Reading a minibinder's interface with an aldo/keto reductase

The target is an aldo/keto reductase from Campylobacterales, possibly a single domain of it. The site spans exposed strand and the helices and loops around it.

Target sequence: MWCVESVSKLYKEGRIKAIGVSNFYADKLVDFCLNNTIKPAINQVECHPLYARFESQKIAKEYSVILQSWASFGKGSSDVLNNPILVQIAKTHHKSVTQVILRWLIQRGVVVIPKTTHKQRMIENIAVFDFALNEAEMSKIAQLDRGKSLFIDLNDPKSVQSMRNEFQDEDFL

Starting binder, 64 residues: SLDFLDDPDYPLFLMIDGQDPRRPEPGREYIFTFIDLETGEVLDIVHVKPDDPLFRRIIDVFFN

Structure prediction before any mutation:
């Protein structure tokens, strides 16, 4: 179950009906918001240090839409998990790279739901509220952004087809 | 059953994957996830095409 805490918060704010969307890129999100009286509260998109989605987030905020990250750790990509900038920041804070990534997303106001059945990873995932990244660290991580998906070439129809078949499954952390 | 769709006061969250359902592609199967808005529990996940009466029913509840 994704995003239980975010959904309950909408109810506590007085909503009876609400919607969310997934994989709505910026132009599709804007078109949806302009053509519907009910606006999505959440847009779930690929979001991690190598595809940071800053422009998508800026646009989403204009419509009061919160991004929710999938593939927060790049599905275990070594380019993410072994990244020397992330490794160094993690060492500075005595944290793991995954904890640094989660903290970075949380500080940006991106919703995260780290999914794992492994007890050690669950313990690590919840230990992200006892430290903070400073402005310089946040900026260094932001500079890792490649501006494109690690998994999907949106100019290739086969990549788009593969995305539809896989993205209803759980994120790998 | 989807009886919660008939109650206008039932707190519902609808998650929509990838496409605006008000301008549906013919033959496309849409995945709608219904979540209790108060508890965050998944109530049901349905796979429906635009020509299914359930599709229009969902659109009426959330968009009309």
């Amino acid at each position: 179950m994704w995003c239980v805490e975010s959904v309950s918060k909408l109810y506590k704010e007085g909503r009876i009906k609400a919607i969310g969307v997934s994989n709505f890129y910026a132009d599709k999100l804007v078109d949806f918001c302009l053509n519907n009286t009910i606006k999505p509260a959440i847009n779930q998109v690929e979001c991690h240090p190598l595809y940071a989605r800053f422009e998508s987030q800026k646009i989403a905020k204009e419509y009061s839409v919160i991004l929710q990250s999938w593939a927060s750790f790049g599905k275990g990509s070594s380019d993410v998990l072994n990244n020397p900038i992330l490794v160094q920041i993690a060492k500075t804070h005595h944290k793991s790279v995954t904890q640094v990534i989660l903290r970075w997303l949380i500080q940006r106001g991106v919703v995260v739901i780290p999914k794992t059945t492994h007890k050690q990873r669950m313990i690590e995932n919840i230990a992200v509220f006892d430290f903070a990244l400073n402005e310089a660290e946040m900026s260094k991580i932001a500079q890792l952004d490649r501006g494109k998906s690690l998994f999907i070439d949106l100019n290739d129809p086969k990549s788009v087809q593969s995305m539809r078949n896989e993205f209803q499954d759980e994120d790998f952390l | 059953s989807l009886d919660f769709l008939d109650d206008p006061d039932y707190p519902l969250f609808l998650m929509i994957d990838g496409q605006d359902p008000r301008r549906p592609e013919p033959g496309r199967e849409y995945i709608f996830t219904f979540i209790d808005l108060e508890t965050g529990e998944v109530l049901d996940i349905v796979h429906v095409k635009p020509d299914d009466p359930l599709f229009r029913r969902i659109i009426d509840v959330f968009f009309n």

Every structure here is computed, and every binding outcome is inferred from those models, never measured. Each round makes replacements in the current lead, initially the starting binder, and is compared with it.

Would D9L and E38A hurt binding? The binder's Asp9 grazes target Ile16 and Lys17, while its Glu38 rests on target Tyr11 and makes a backbone hydrogen bond to Ser8. No, the predicted effect is negligible, and the lead stays. Leu9 remains peripheral, and Ala38 keeps Tyr11 but loses the bond, which seems dispensable.

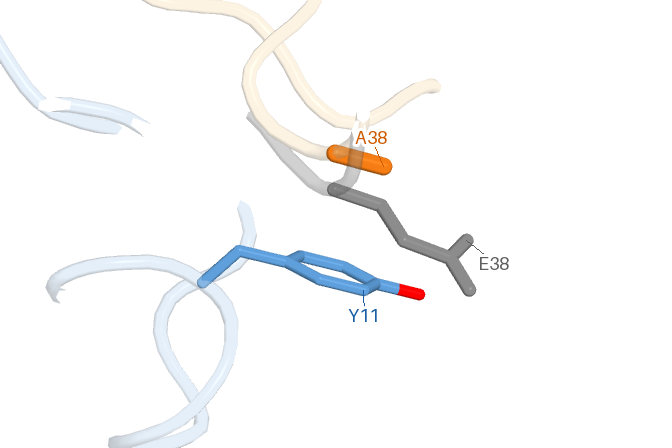
E38A beside target Tyr11, with the old side chain gray, the new one orange and target residues blue. Dashes in these pictures mark polar contacts in a single prediction; only those that persist from model to model count as bonds in the text.

Do F13M and L14R help or harm? On the binder's first strand, Phe13 nestles among target residues including Val7, Leu10 and Ile19, and Leu14 pairs its backbone with target Ala18 and Gly20. They harm predicted binding greatly, leaving no reliable pose. Losing the ring, or putting charge into this hydrophobic stretch, could be responsible.

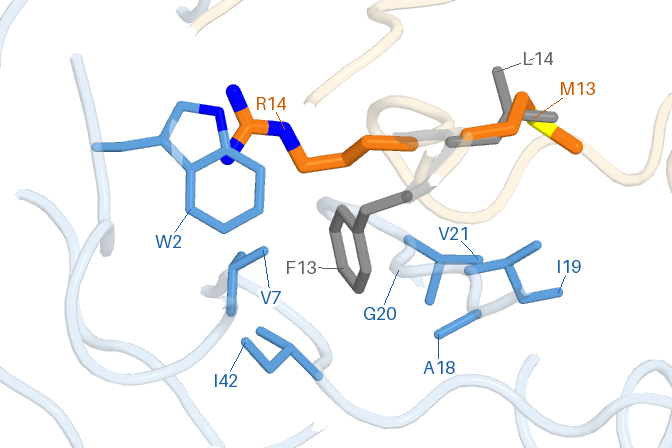
F13M and L14R overlaid on the earlier design's pose, near target Val7, Ala18, Ile19 and Gly20.

Is affinity lost or gained with I31F and F34I? Both sit on the binder's second strand, without lasting target contact. Predicted affinity is gained, and this becomes the current lead. Phe31 only brushes target Arg164 and Asn165, Ile34 stays clear, and binder Val61 now meets target Lys17. These contacts explain little; the binder's own packing may have improved.

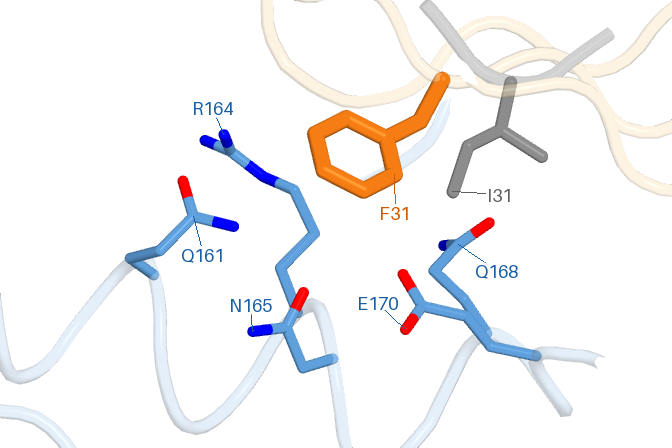
I31F near target Arg164, Asn165 and Gln168.

Does the binder do better with D20I and V42F? Its loop residue Asp20 lies on target Phe32 and hydrogen-bonds to Asn36, close to the like-charged Asp31; its Val42 has no steady partner. No, it is predicted to do worse. Ile20 lies against target Lys28 and Phe32, but both it and binder Arg22 lack the former bonds to Asn36. Position 20 may need a polar group, though Phe42, still off the target, could contribute.

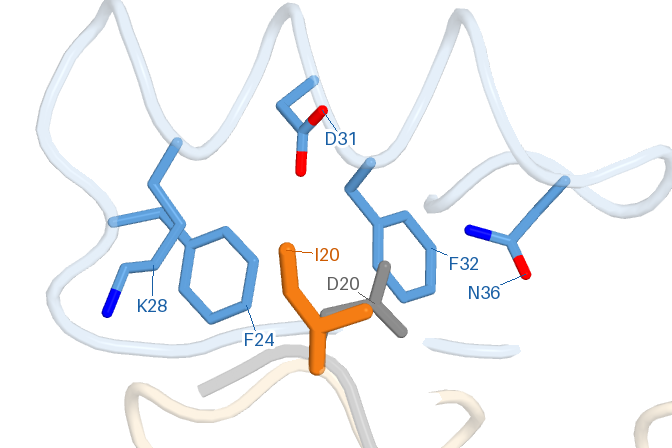
D20I among target Lys28, Asp31, Phe32 and Asn36.

How do L12F and F13Q affect the bound state? Binder Leu12 pairs with the backbone of target Ile16 and Ala18 and leans on Lys17, while Phe13 fills its hydrophobic patch. The modelled complex is severely destabilised, with no trustworthy pose. Polar glutamine probably suits that patch poorly, although Phe12 may share the blame.

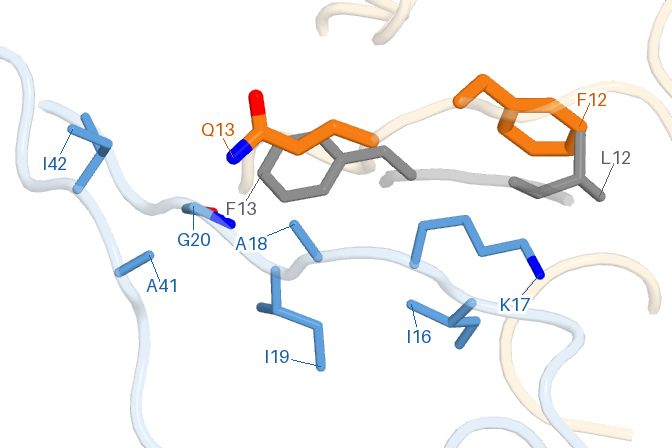
L12F and F13Q along target Ile16 through Gly20.

Would L14V and R23I hurt? Binder Leu14 provides strand pairing, and Arg23, in a loop, now only skims target Asp31 and Asn35. Yes, they are predicted to hurt. Val14 keeps the pairing and adds target Ile19, but Ile23 loses touch, and binder Asp20 loses its bond to target Asn36. Removing a positive charge near the target's Asp31 may be the cost.

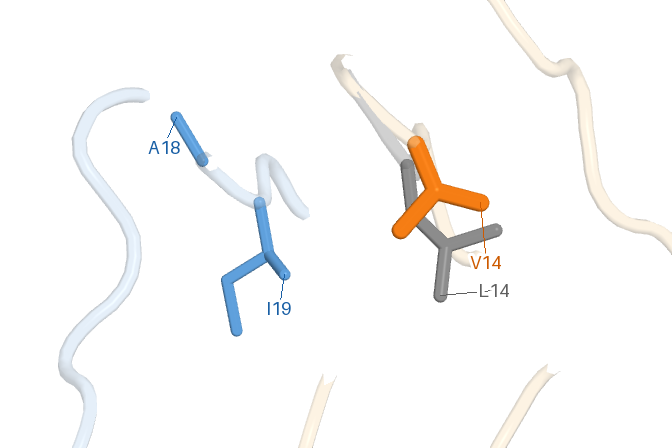
L14V beside target Ala18 and Ile19.

Do D7F, D20F and F31S help or harm? Binder Asp7 grazes target Lys17, Asp20 sits by target Phe32 and Asn36, and Phe31 brushes target Arg164 and Asn165. The predicted harm is large, and no dependable pose emerges. Two greasier loop positions and a lost strand ring offer several possible causes.

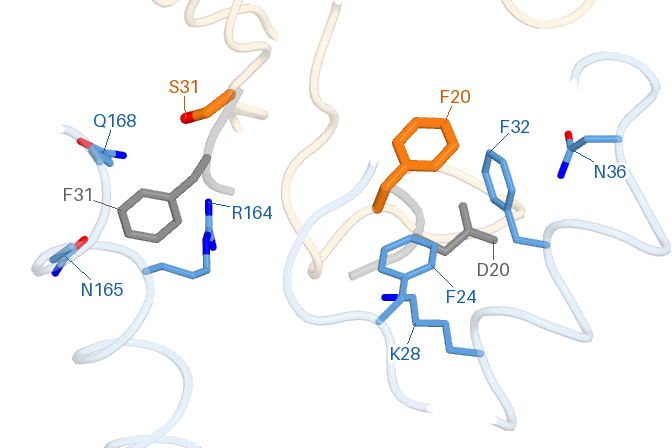
D20F and F31S with target Phe32, Asn36, Arg164 and Asn165.

Is affinity lost or gained with I16Q and D20N? Binder Ile16 pairs its backbone with target Gly20 and Ser22, and Asp20 bonds to target Asn36. Predicted affinity falls sharply, and the pose becomes uncertain. Glutamine could make the same backbone bonds, so isoleucine's hydrophobic, strand-favoring side chain may be what is missed, though this round cannot separate the two replacements.

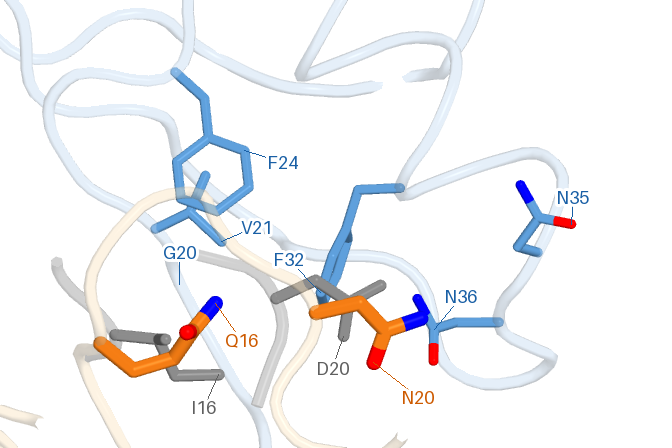
I16Q and D20N overlaid on the earlier design's pose, near target Gly20, Phe24, Phe32 and Asn36.

Is binding better with L14I and R22W? Binder Leu14 pairs with the target strand, and loop residue Arg22 hydrogen-bonds to target Asn36. No, the prediction is far worse. Ile14 keeps the pairing and reaches target Ile19, but Trp22 merely rests on Asn36. Binder Asp20 also loses its Asn36 bond, and Asp17 its salt bridge to target Arg164, suggesting that extra packing cannot repay the lost polar links.

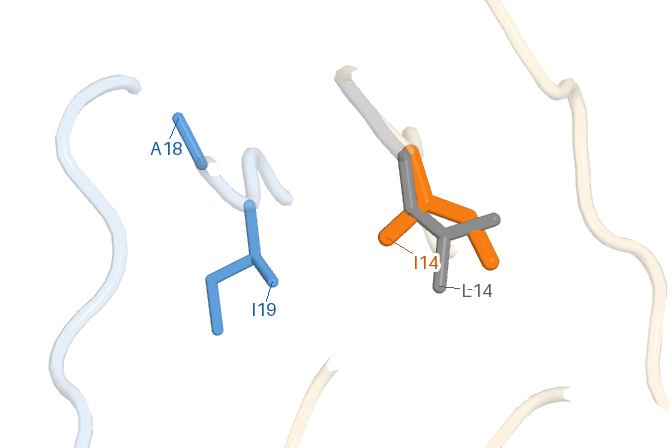
L14I next to target Ala18 and Ile19.

What do Y10R and F31A do to the bound state? Binder Tyr10, in a loop, makes a backbone hydrogen bond to target Lys17, and Phe31 lies at the interface's fringe. They strongly destabilise it in the model, which finds no convincing pose. Arginine might repel that lysine, or alanine might leave the binder underpacked.

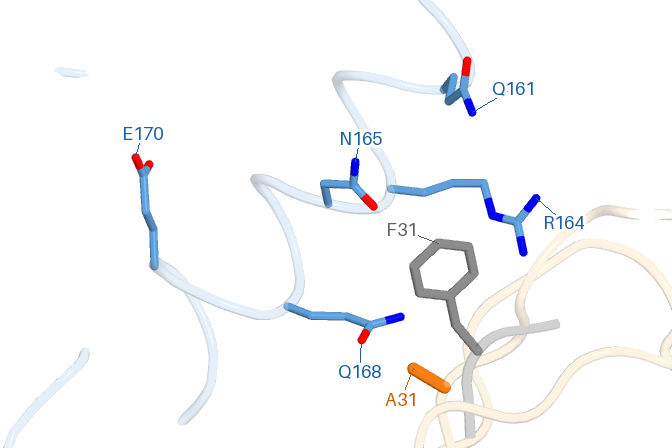
F31A near target Arg164, Asn165 and Gln168.

Would L12H, F31V and E38I hurt? Binder Leu12 leans on target Lys17, Phe31 skims target Arg164 and Asn165, and Glu38 rests on target Tyr11. Yes, they are predicted to hurt badly. Yet His12 keeps the strand pairing and bonds to Lys17, Val31 grazes target Gln168, and Ile38 retains Tyr11. Binder Leu37 slips off target Ile16, but the contacts hardly explain so large a drop.

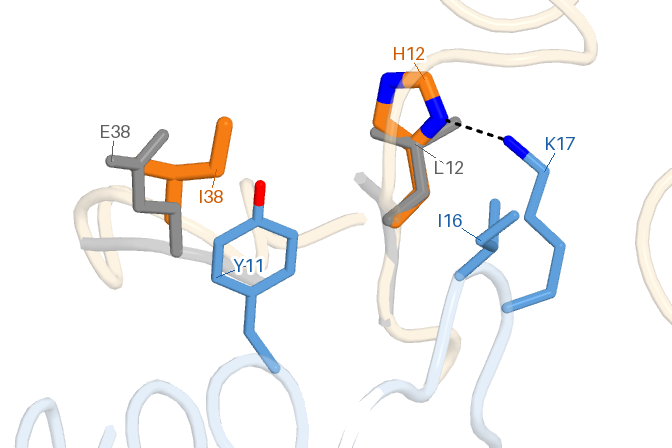
L12H and E38I with target Tyr11, Ile16 and Lys17.

Do D20N and D44R help or harm? Binder Asp20 sits close to the target's Asp31, while Asp44, on the third strand, has no steady target contact. They help, by prediction, and give a new lead. Asn20 stays on target Phe32 and hydrogen-bonds to Asp31 instead of Asn36, and binder Ile16 gains Phe32. Arg44 stays clear, so relief of charge repulsion is a plausible reason. This also points to I16Q as the likelier problem when D20N appeared earlier.

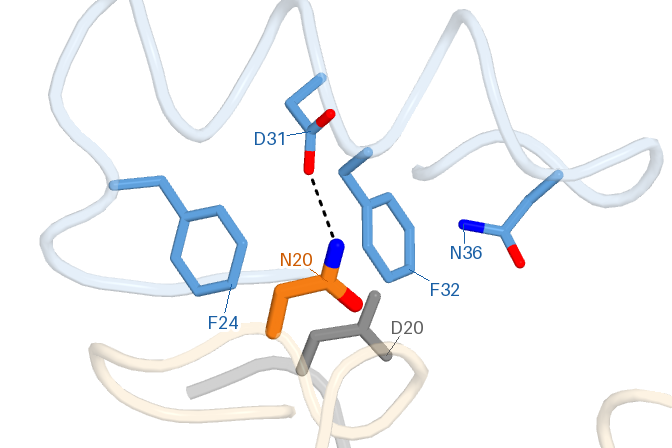
D20N among target Phe24, Asp31, Phe32 and Asn36.

Is affinity lost or gained with E25R, R56D and I59L? Binder Glu25 is in a loop, Arg56 and Ile59 are in the helix, and none steadily touches the target. Predicted affinity rises, and all three are carried forward. Only Arg25 reaches the target, lightly, at Gln168 and Phe172. Binder Met15 and Thr33 gain target Trp2, and Gln19 gains target Asn165, while Asp17 loses its salt bridge to target Arg164. The binder may be seated slightly differently, with no single replacement clearly responsible.

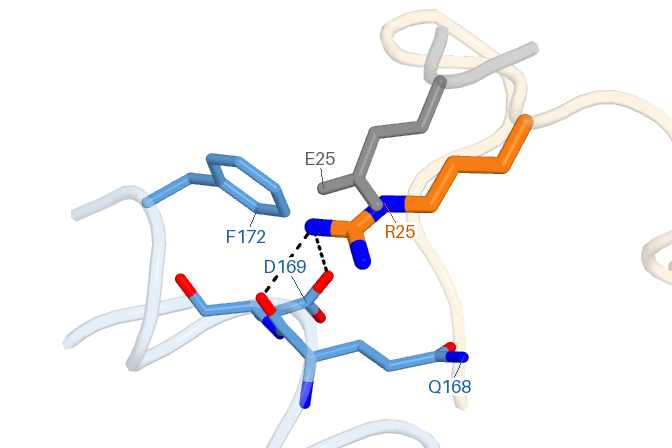
E25R near target Gln168, Asp169 and Phe172.

Does the binder do better with L37F and F63L? Its loop residue Leu37 tucks against target Val7, Leu10, Tyr11 and Arg15 through Ala18; its helical Phe63 covers target Ile19, Phe32, Asn36 and Ile38. No, predicted binding is worse. Phe37 keeps most neighbors, but Leu63 retains only Ile19, so it is probably too small for that patch.

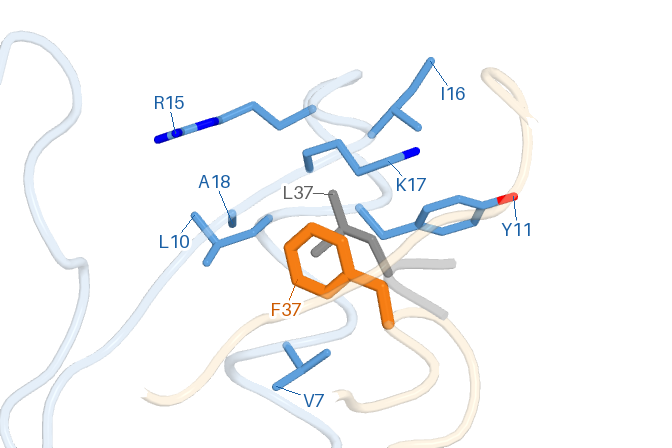
L37F among target Val7, Leu10, Tyr11 and Lys17.

How do L14F and F63W affect the bound state? Binder Leu14 pairs with target Ala18 and Gly20, and Phe63 spans the patch beside target Ile19. The computed complex is greatly destabilised and its pose unreliable. Either larger side chain may crowd the interface.

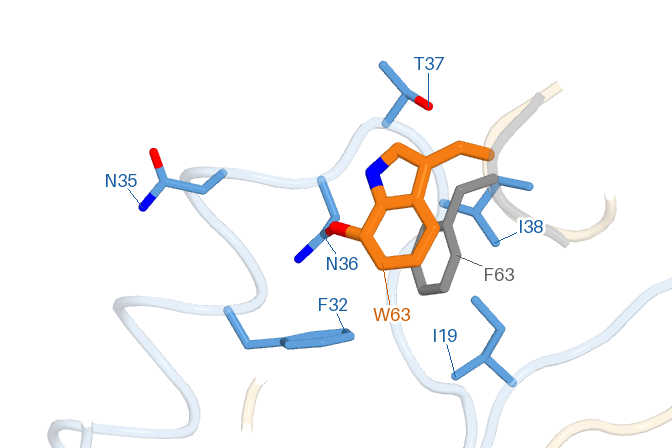
F63W beside target Ile19, Phe32, Asn36 and Ile38.

Would R25K and F31Y hurt? Binder Arg25 brushes target Gln168 and Phe172, and Phe31 no longer has a steady target contact. No, the prediction is essentially unchanged, and the lead stays. Lys25 loses touch, while Tyr31 grazes Gln168. Preserving the charge and the ring may be enough.

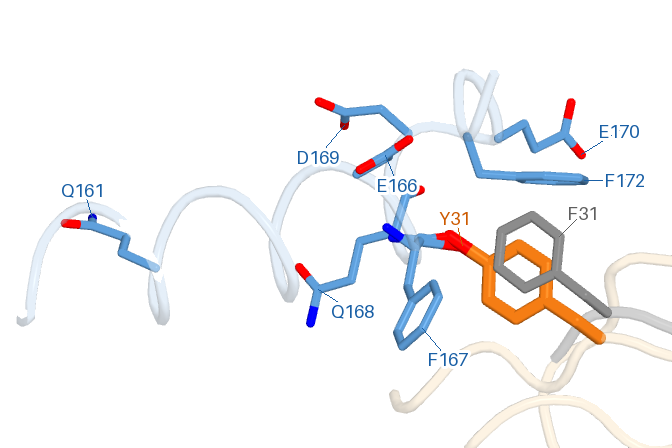
F31Y near target Gln168, Glu170 and Phe172.

Do R25L and R28D help or harm? Binder Arg25 skims target Gln168 and Phe172, and Arg28, also in a loop, lies against and hydrogen-bonds to target Asn165. They harm predicted binding. Neither new residue holds the target, and binder Gln19 also leaves Asn165. The lost bond may matter, as may turning this loop more negative beside an acidic stretch of the target.

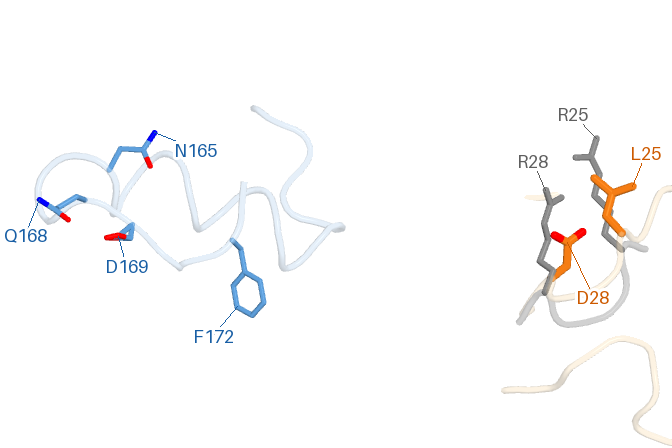
R25L and R28D near target Asn165, Gln168, Asp169 and Phe172.

The best design therefore carries D20N, E25R, I31F, F34I, D44R, R56D and I59L. It is predicted to bind far better than the start, with a confidently modelled interface.

Final binder: SLDFLDDPDYPLFLMIDGQNPRRPRPGREYFFTIIDLETGEVLRIVHVKPDDPLFDRILDVFFN

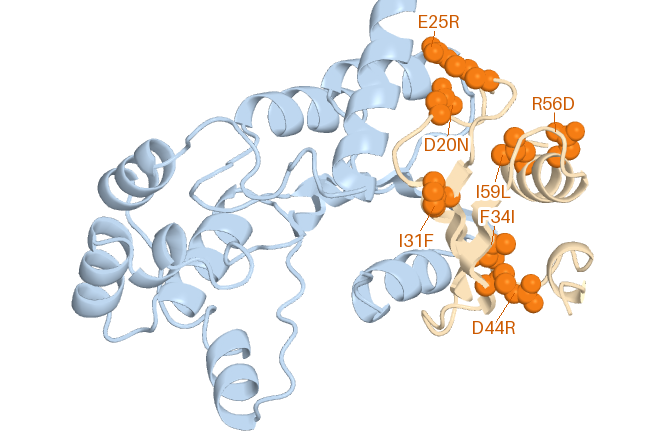
The final complex, target pale blue and binder pale orange, with side chains that differ from the start as orange spheres.

What does this target want? The predictions favor a binder strand, Leu12 through Gly18, paired with the backbone of target Ile16 through Ser22 and keeping hydrophobic Leu12, Phe13, Leu14 and Ile16. Around it, they favor binder Leu37 against target Tyr11, and Phe63 over target Ile19 and Phe32. At the rim, they favor neutral, polar Asn20 near the target's Asp31, with binder Arg22, Arg23 and Arg28 serving target Asn36, Asp31 and Asn165. An aromatic ring at binder position 31 and a positive charge at 25 also fare well, despite little contact.

Since every replacement came with others, these preferences are inferences. With that caution, the predictions argue against polar substitutions at the strand's hydrophobic positions, resizing Phe63, shrinking residue 31, and trading the rim's polar links for hydrophobic bulk.